# Designing a nanobody against a Musicola DUF1425 protein

The target is a DUF1425 domain-containing protein from Musicola.

Target sequence: MMRIGLSGSVWILTALAVLTGCGGRAVSLPINPQQTLVCDDAVIAAGLQATAPTLSTPRERVRATARVRNQSDRAVTLHYRFYWYDEQGLERLPYDSDHQITVPARQDVTLISERVDPTINRVRLHIFL

Starting nanobody: EVQLVESGGGLVQAGDSLRLSCTASGRTDDIFVTAWFRQAPGKEREFVSVINFYEDSTDYADSVRGRFSISADSAKNTVYLQMNSLKPEDTAVYYCAVGYAVLSSGNPRESDFQHWGQGTQVTVSS

This is the structural model for those sequences.
């Protein structure tokens, strides 16, 4: 299954496709059951562009981060929620709260959530208005 | 839900020091930014200082830079504002506020913060 070799740069380009965000060009792929970023249509229409969440493990925690860029000339208030799953795909308690933030015109925000649960290895981010 | 309680306000004389505390309780795991704002009588609420736990950075309004210092004790879920060399112009209600996301640039604005304390009064007499 793994193809390893001196093709690291090619795999890096393939990994960039995993960072496909909402707000850029619409993704024409079929629905991916492992889709980690869900942006409602209104978010895209408001001029927001988001990256899929990235996982890291700082200090024995599991951290998810995603960037949202406001490409418009108006401040936009968005809502977001992270969903956390274990390796079997079961959502882990406690659930994250819905949060909101106003992104000023032409600026970026970093959305963040963390868990201390070592069984977590997947995340989904839902962004909506 | 997050609850914030400010404490440490009071009446002091110009030149004195005072330390404010902001203690968070409830669901504090998602807090990545804590700031102090203040509102003097008849004025808009203004930014004072911010601590960013994601980037491990602090910042200050120009009017307090060099006199005020923000710090945190994460074990107590508490952020402090050490206020030195107080002036009558520092008289205000001081509010702490917390946020769950980090703006990439610009000064913190009230809309960047989702939960606010009730405020603590600081009065500096001349």
């Amino acid at each position: 299954m793994m193809r390893i070799g001196l093709s690291g740069s090619v795999w890096i380009l393939t990994a960039l496709a995993v960072l496909t965000g909402c707000g850029g060009r619409a993704v024409s792929l079929p629905i991916n059951p492992q889709q980690t970023l869900v942006c409602d249509d209104a978010v895209i229409a408001a001029g927001l562009q988001a990256t899929a969440p990235t996982l890291s493990t700082p200090r024995e925690r599991v951290r998810a981060t995603a960037r949202v860029r406001n490409q418009s000339d108006r401040a936009v208030t968005l809502h977001y929620r992270f969903y956390w799953y274990d390796e079997q795909g079961l959502e882990r308690l406690p659930y994250d709260s819905d949060h909101q933030i106003t992104v000023p015109a032409r600026q970026d925000v970093t959305l963040i959530s963390e868990r201390v649960d070592p069984t977590i290895n997947r995340v989904r981010l839902h962004i909506f208005l | 839900e997050v609850q914030l309680v400010e404490s440490g306000g009071g009446l002091v004389q110009a030149g004195d020091s005072l330390r404010l505390s902001c203690t968070a309780s409830g669901r504090t795991d998602d807090i990545f930014v804590t700031a102090w704002f203040r509102q003097a009588p008849g004025k808009e609420r203004e930014f004072v200082s911010v601590i960013n736990f994601y980037e491990d950075s602090t910042d200050y309004a120009d009017s307090v830079r060099g006199r005020f210092s923000i710090s945190a004790d994460s074990a107590k879920n508490t952020v402090y504002l050490q206020m030195n060399s107080l002036k009558p112009e520092d008289t205000a209600v001081y509010y702490c506020a917390v946020g769950y996301a980090v703006l990439s640039s610009g000064n913190p604005r009230e809309s960047d913060f989702q939960h606010w304390g009730q405020g603590t009064q600081v009065t500096v007499s001349s």

Every structure and binding outcome here is computed, not measured.

## CDR2 and the target's Arg63 patch

Step 1 makes Y54F in the binder's CDR2, where Tyr54 rests on the target's strand residues Arg63, Thr65, Thr110 and Ile112. The mutant is predicted to engage the target about as tightly as the starting design, which remains the incumbent (the best design so far). Phe54 keeps the same partners, suggesting that the hydroxyl adds little.

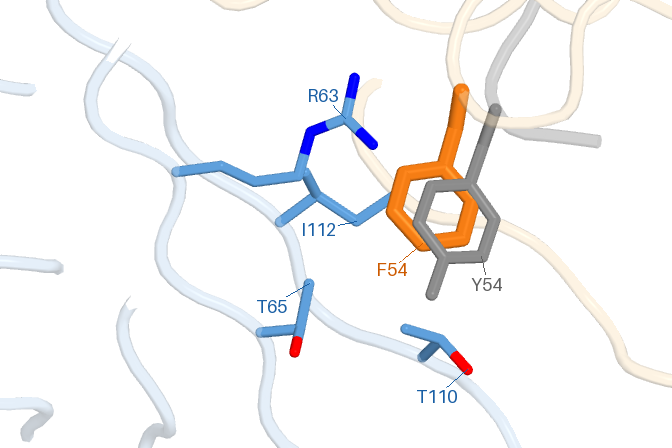
Y54F beside target Arg63, Thr65, Thr110 and Ile112, with the old side chain gray, the new one orange and target residues blue. Each close-up shows one of several predicted models, with close polar atoms joined by dashes; some don't hold up in repeat predictions, and the text doesn't count them.

Step 2, Y54W, puts a larger ring on the same patch. The model estimates that this diminishes binding, so Tyr54 stays. Trp54 cannot be placed reliably, and crowding is only a possible explanation.

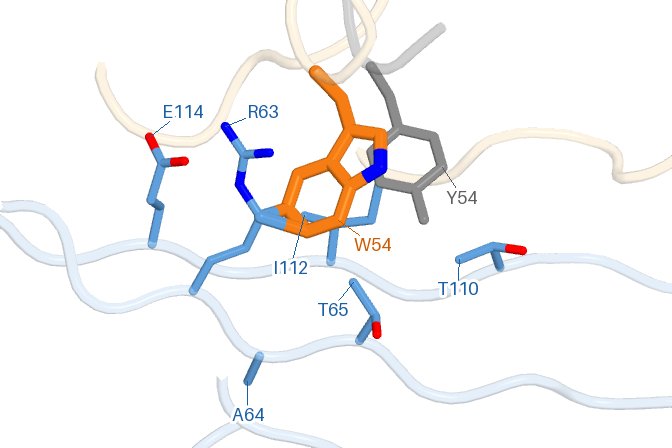
Y54W with target Arg63, Thr65, Thr110 and Ile112.

## CDR1 and its neighboring loops

Step 3 pairs F32K in CDR1 with S111Y in CDR3. Binder Phe32 lies against target Ile112 and Glu114, while Ser111 has no lasting contact. Placed in the incumbent, the pair shifts predicted binding unfavorably and is dropped. Neither new residue has a dependable modelled position. Losing the ring's packing may be the cost, but the mutations' effects cannot be separated.

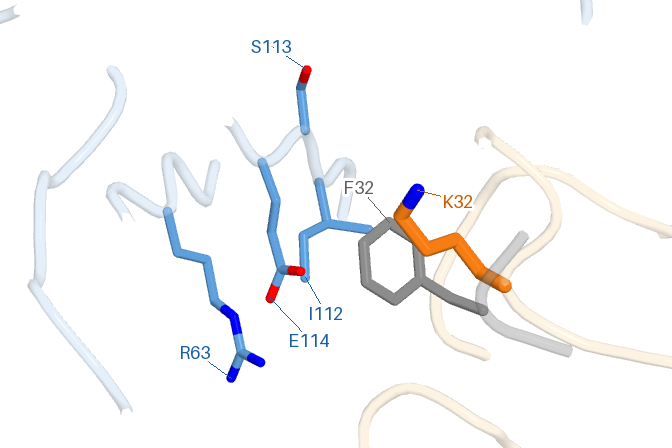
F32K with target Arg63, Ile112, Ser113 and Glu114.

Step 4 combines R27S and S111K. Binder Arg27, in CDR1, hydrogen-bonds to the backbone of Tyr95 in a target loop; Ser111 has no regular partner. Introduce both and the result is a decline in predicted binding, so neither is kept. Their placement is uncertain. Serine may be too short to reach that backbone, though the lysine could also contribute.

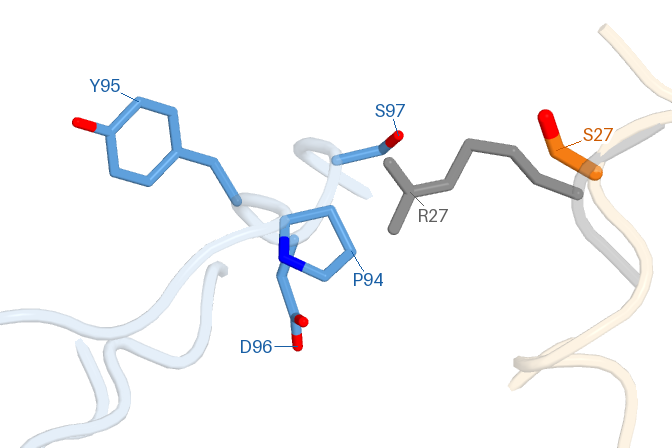
R27S with target Pro94, Tyr95, Asp96 and Ser97.

Step 5, D29N, removes the charge from binder Asp29, a CDR1 residue without a stable target contact. This variant is expected to bind about as tightly as the incumbent and is set aside. Asn29 finds no partner either, which probably explains the tie.

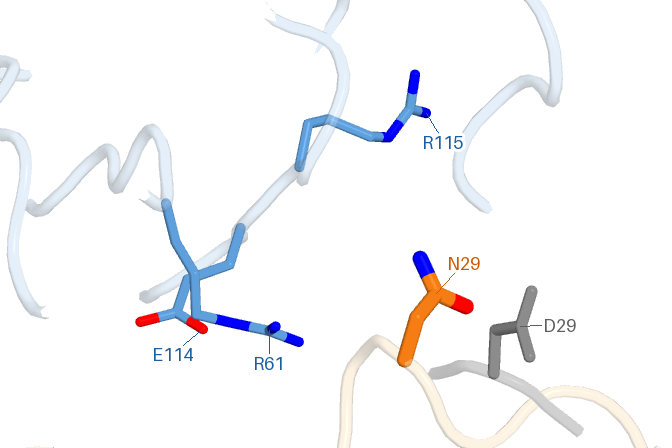
D29N with target Arg61, Glu114 and Arg115.

Step 6 makes Y54E and Y100I, replacing the binder's rings on the target's Arg63 patch and His99, respectively. The model estimates that binding is greatly diminished, and the incumbent stands. The new side chains' positions are unresolved, but losing aromatic packing in both CDR2 and CDR3 is a plausible cause.

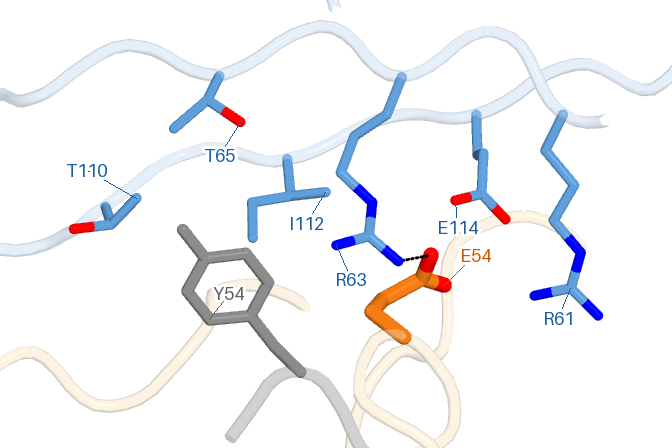
Y54E with target Arg63, Thr65, Thr110 and Ile112.

## Around the target's His99 and Arg63

Step 7 makes Q114E in CDR3, where binder Gln114 hydrogen-bonds to the backbone of target Gln100. Placed in the incumbent, it shifts predicted binding very favorably and is carried forward.

Binder Glu114 keeps that bond, adds one to target His99, and nestles against both residues. Meanwhile, binder Asp30 leaves His99 to bond with target Ser113 and the backbone of the target's own Glu114, and binder Ala101 loses contact with target Leu111. A carboxylate is a good hydrogen-bond acceptor for histidine, so the gain may reflect both this pairing and the release of Asp30 to new partners.

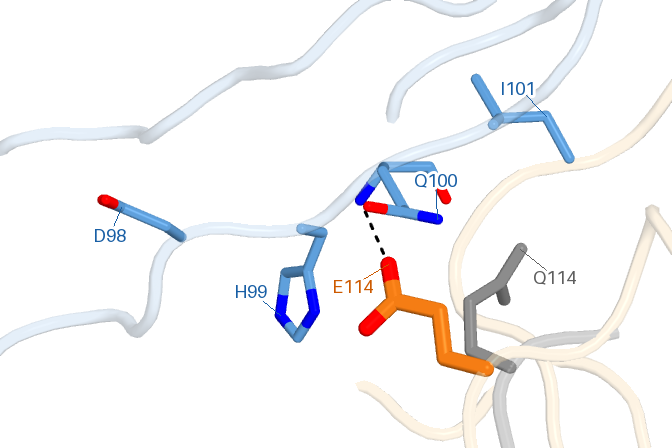
Q114E with target Asp98, His99, Gln100 and Ile101.

Step 8 combines Y100R and E114H. Binder Tyr100 and Glu114 both touch target His99, and the glutamate also holds Gln100. Introduce these mutations and predicted binding declines steeply, so both are discarded. Arg100 still meets His99, but His114 makes no lasting contact. Binder Arg27 and Asp30 also lose their bonds to target Tyr95 and Ser113. Dismantling the network from step 7 probably matters, although the arginine may share the blame.

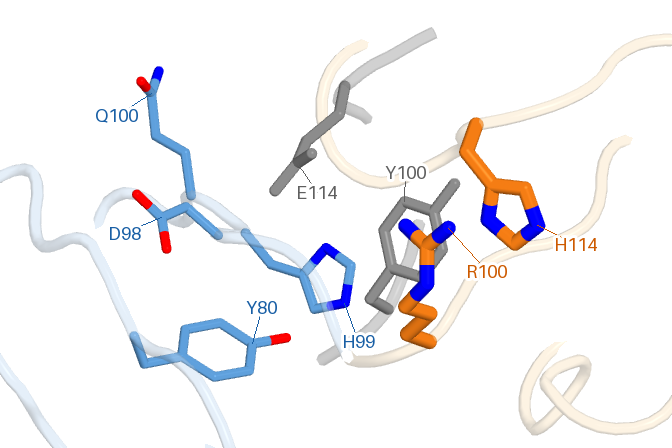
Y100R and E114H with target Tyr80, Asp98, His99 and Gln100.

Step 9, Y54I, replaces the binder's ring on the Arg63 patch with a branched aliphatic group. The resulting binder is predicted to engage far less tightly than the incumbent and is not kept. Ile54 reaches target Arg63 and Ile112 but misses Thr65 and Thr110. Binder Asp30 loses its hold on target Ser113 and Glu114, though binder Phe32 and Tyr100 gain contacts. Hydrophobicity alone seems insufficient here, perhaps because it takes a flat ring to span the patch.

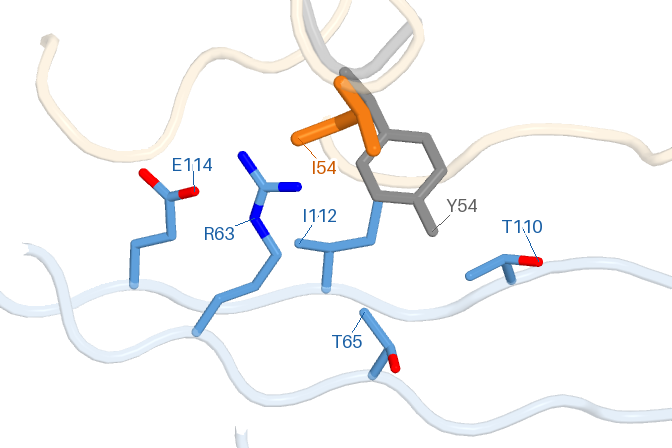
Y54I with target Arg63, Thr65, Thr110 and Ile112.

Step 10 joins Y54F with P108R. Binder Tyr54 covers the Arg63 patch, while Pro108 in CDR3 has no consistent target contact. The model estimates that the pair boosts binding, and both join Q114E in the incumbent.

Phe54 retains the ring's contacts, and Arg108 has no steady partner. Nearby, binder Leu103 moves from target Val103 and Pro104 to Ile101, while binder Ser104 and Ser105 pick up target Gln107. Since Y54F alone was neutral, removing the rigid proline may let CDR3 settle differently, but P108R is not tested alone.

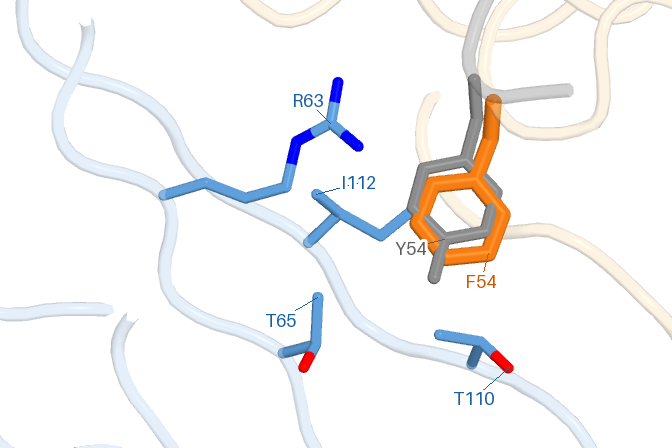
Y54F with target Arg63, Thr65, Thr110 and Ile112.

## Along the target's strands from Ile101 to Glu114

Step 11 makes R109K in CDR3. Binder Arg109 hydrogen-bonds to the backbone of target Thr102 and leans on Pro104. Placed in the incumbent, the mutation leaves predicted binding about where it was and is not adopted. Lys109 holds neither contact, so they seem to contribute little.

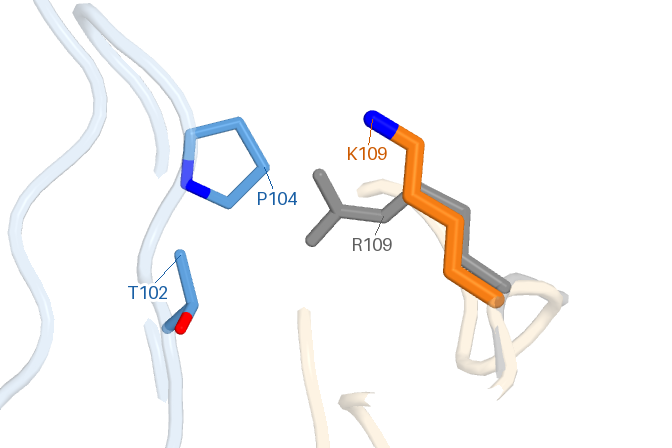
R109K with target Thr102 and Pro104.

Step 12 repeats R109K, at the contact with target Thr102 and Pro104, and adds S111K at the binder's unengaged Ser111. Introduce both and there is no real shift in predicted binding, so the incumbent stays. Lys109 again lets go, while Lys111 rests against target Thr102. This tolerance hints that R27S caused the loss in step 4, although the background differs.

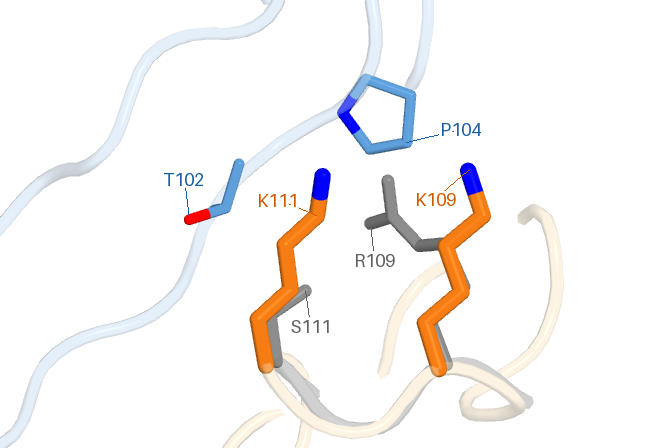
R109K and S111K with target Thr102 and Pro104.

Step 13, F32Y, adds a hydroxyl to the CDR1 ring that lies on target Ile112 and Glu114. The binder bearing it is predicted to engage about as tightly as the incumbent, which keeps Phe32. Tyr32 touches the same residues, suggesting that the ring does the work.

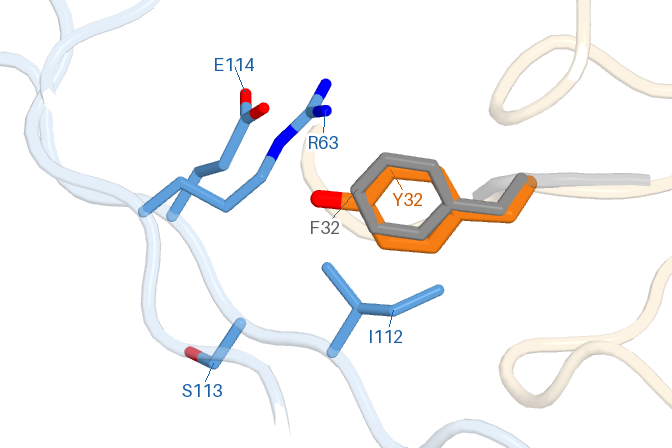
F32Y with target Arg63, Ile112, Ser113 and Glu114.

Step 14 makes L103I in CDR3, where binder Leu103 sits against target Ile101 and Val109. The model estimates essentially unchanged binding, and leucine stays. Ile103 keeps both partners and adds target Pro104. Elsewhere, binder Arg27 and Ser105 gain hydrogen bonds while some packing is lost. Either branched side chain appears to cover this hydrophobic spot adequately.

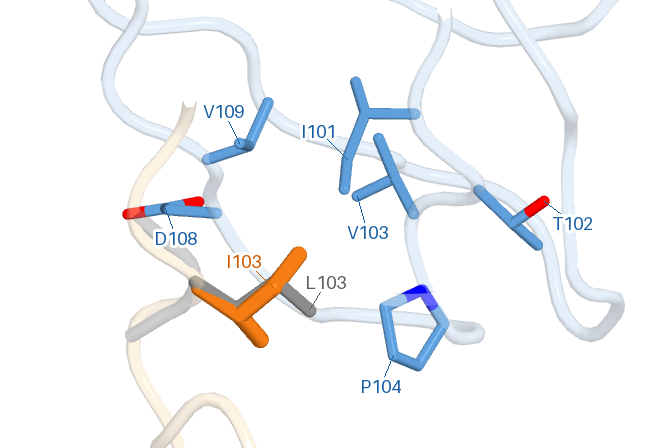
L103I with target Ile101, Pro104 and Val109.

Step 15 combines F54Y, on the Arg63 patch, with S104D. Binder Ser104 hydrogen-bonds to target Gln107 and pairs with the backbone of Asp108. Placed in the incumbent, these mutations leave computed binding roughly level, and neither is retained. Tyr54 packs as before. Asp104 keeps the backbone pairing and forms a salt bridge with target Arg67, but loses Gln107 and sits near the negative Asp108. These effects may cancel.

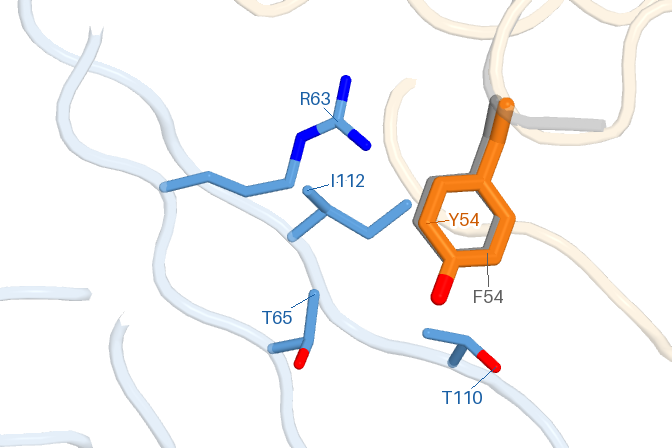
F54Y with target Arg63, Thr65, Thr110 and Ile112.

Step 16, L103G, removes the binder side chain that meets target Ile101 and Val109. Introduce it and predicted binding falls sharply, so Leu103 stays. Gly103 only grazes target Asp108 and Val109. Other contacts rearrange, including a new salt bridge from binder Asp56 to target Arg59. Lost hydrophobic packing is the likely cause, perhaps compounded by a more flexible backbone.

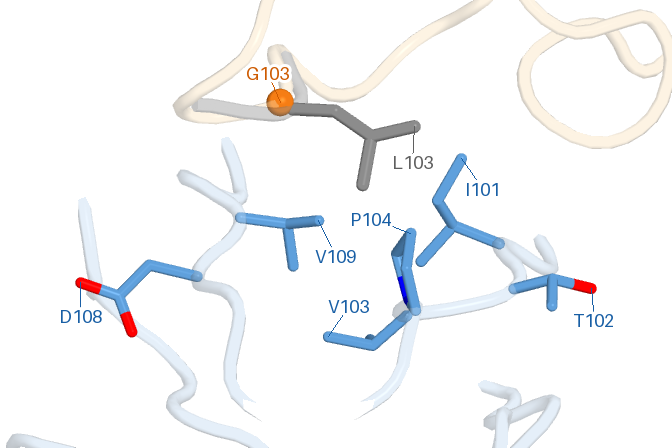
L103G with target Ile101, Pro104, Asp108 and Val109.

## The whole interface

The best design comes from step 10 and carries Y54F, P108R and Q114E. It is predicted to bind far better than the starting nanobody, and its interface is modelled with confidence.

Final sequence: EVQLVESGGGLVQAGDSLRLSCTASGRTDDIFVTAWFRQAPGKEREFVSVINFFEDSTDYADSVRGRFSISADSAKNTVYLQMNSLKPEDTAVYYCAVGYAVLSSGNRRESDFEHWGQGTQVTVSS

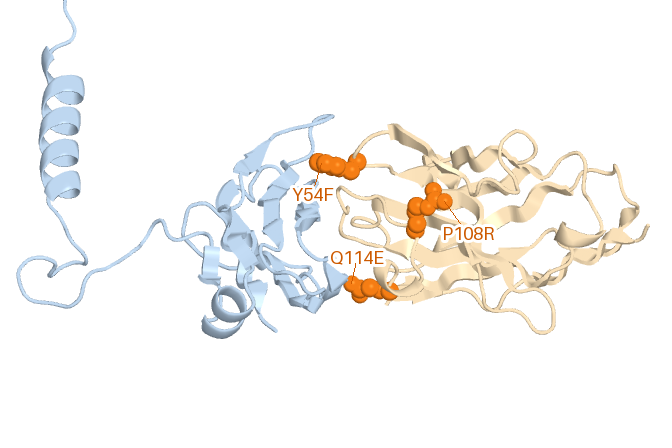
The final complex, with the target pale blue, the binder pale orange and side chains that differ from the start shown as orange spheres.

The predictions favor glutamate at binder position 114, bonded to target His99 and the Gln100 backbone; this is the clearest gain from a single mutation. They also favor phenylalanine or tyrosine at binder positions 54 and 32, both touching target Ile112, and leucine or isoleucine at 103, against target Ile101 and Val109. On either side of that residue, binder Val102 and Ser104 pair with the backbone of target Thr110 and Asp108. Binder Arg27 and Arg108 are worth keeping, though the evidence for each comes from paired mutations.

The predictions argue against tryptophan or isoleucine at binder position 54 and glycine at 103. They also disfavor the pairs F32K with S111Y, R27S with S111K, Y54E with Y100I, and Y100R with E114H, each of which gives up an aromatic ring or a hydrogen-bonding side chain at the interface.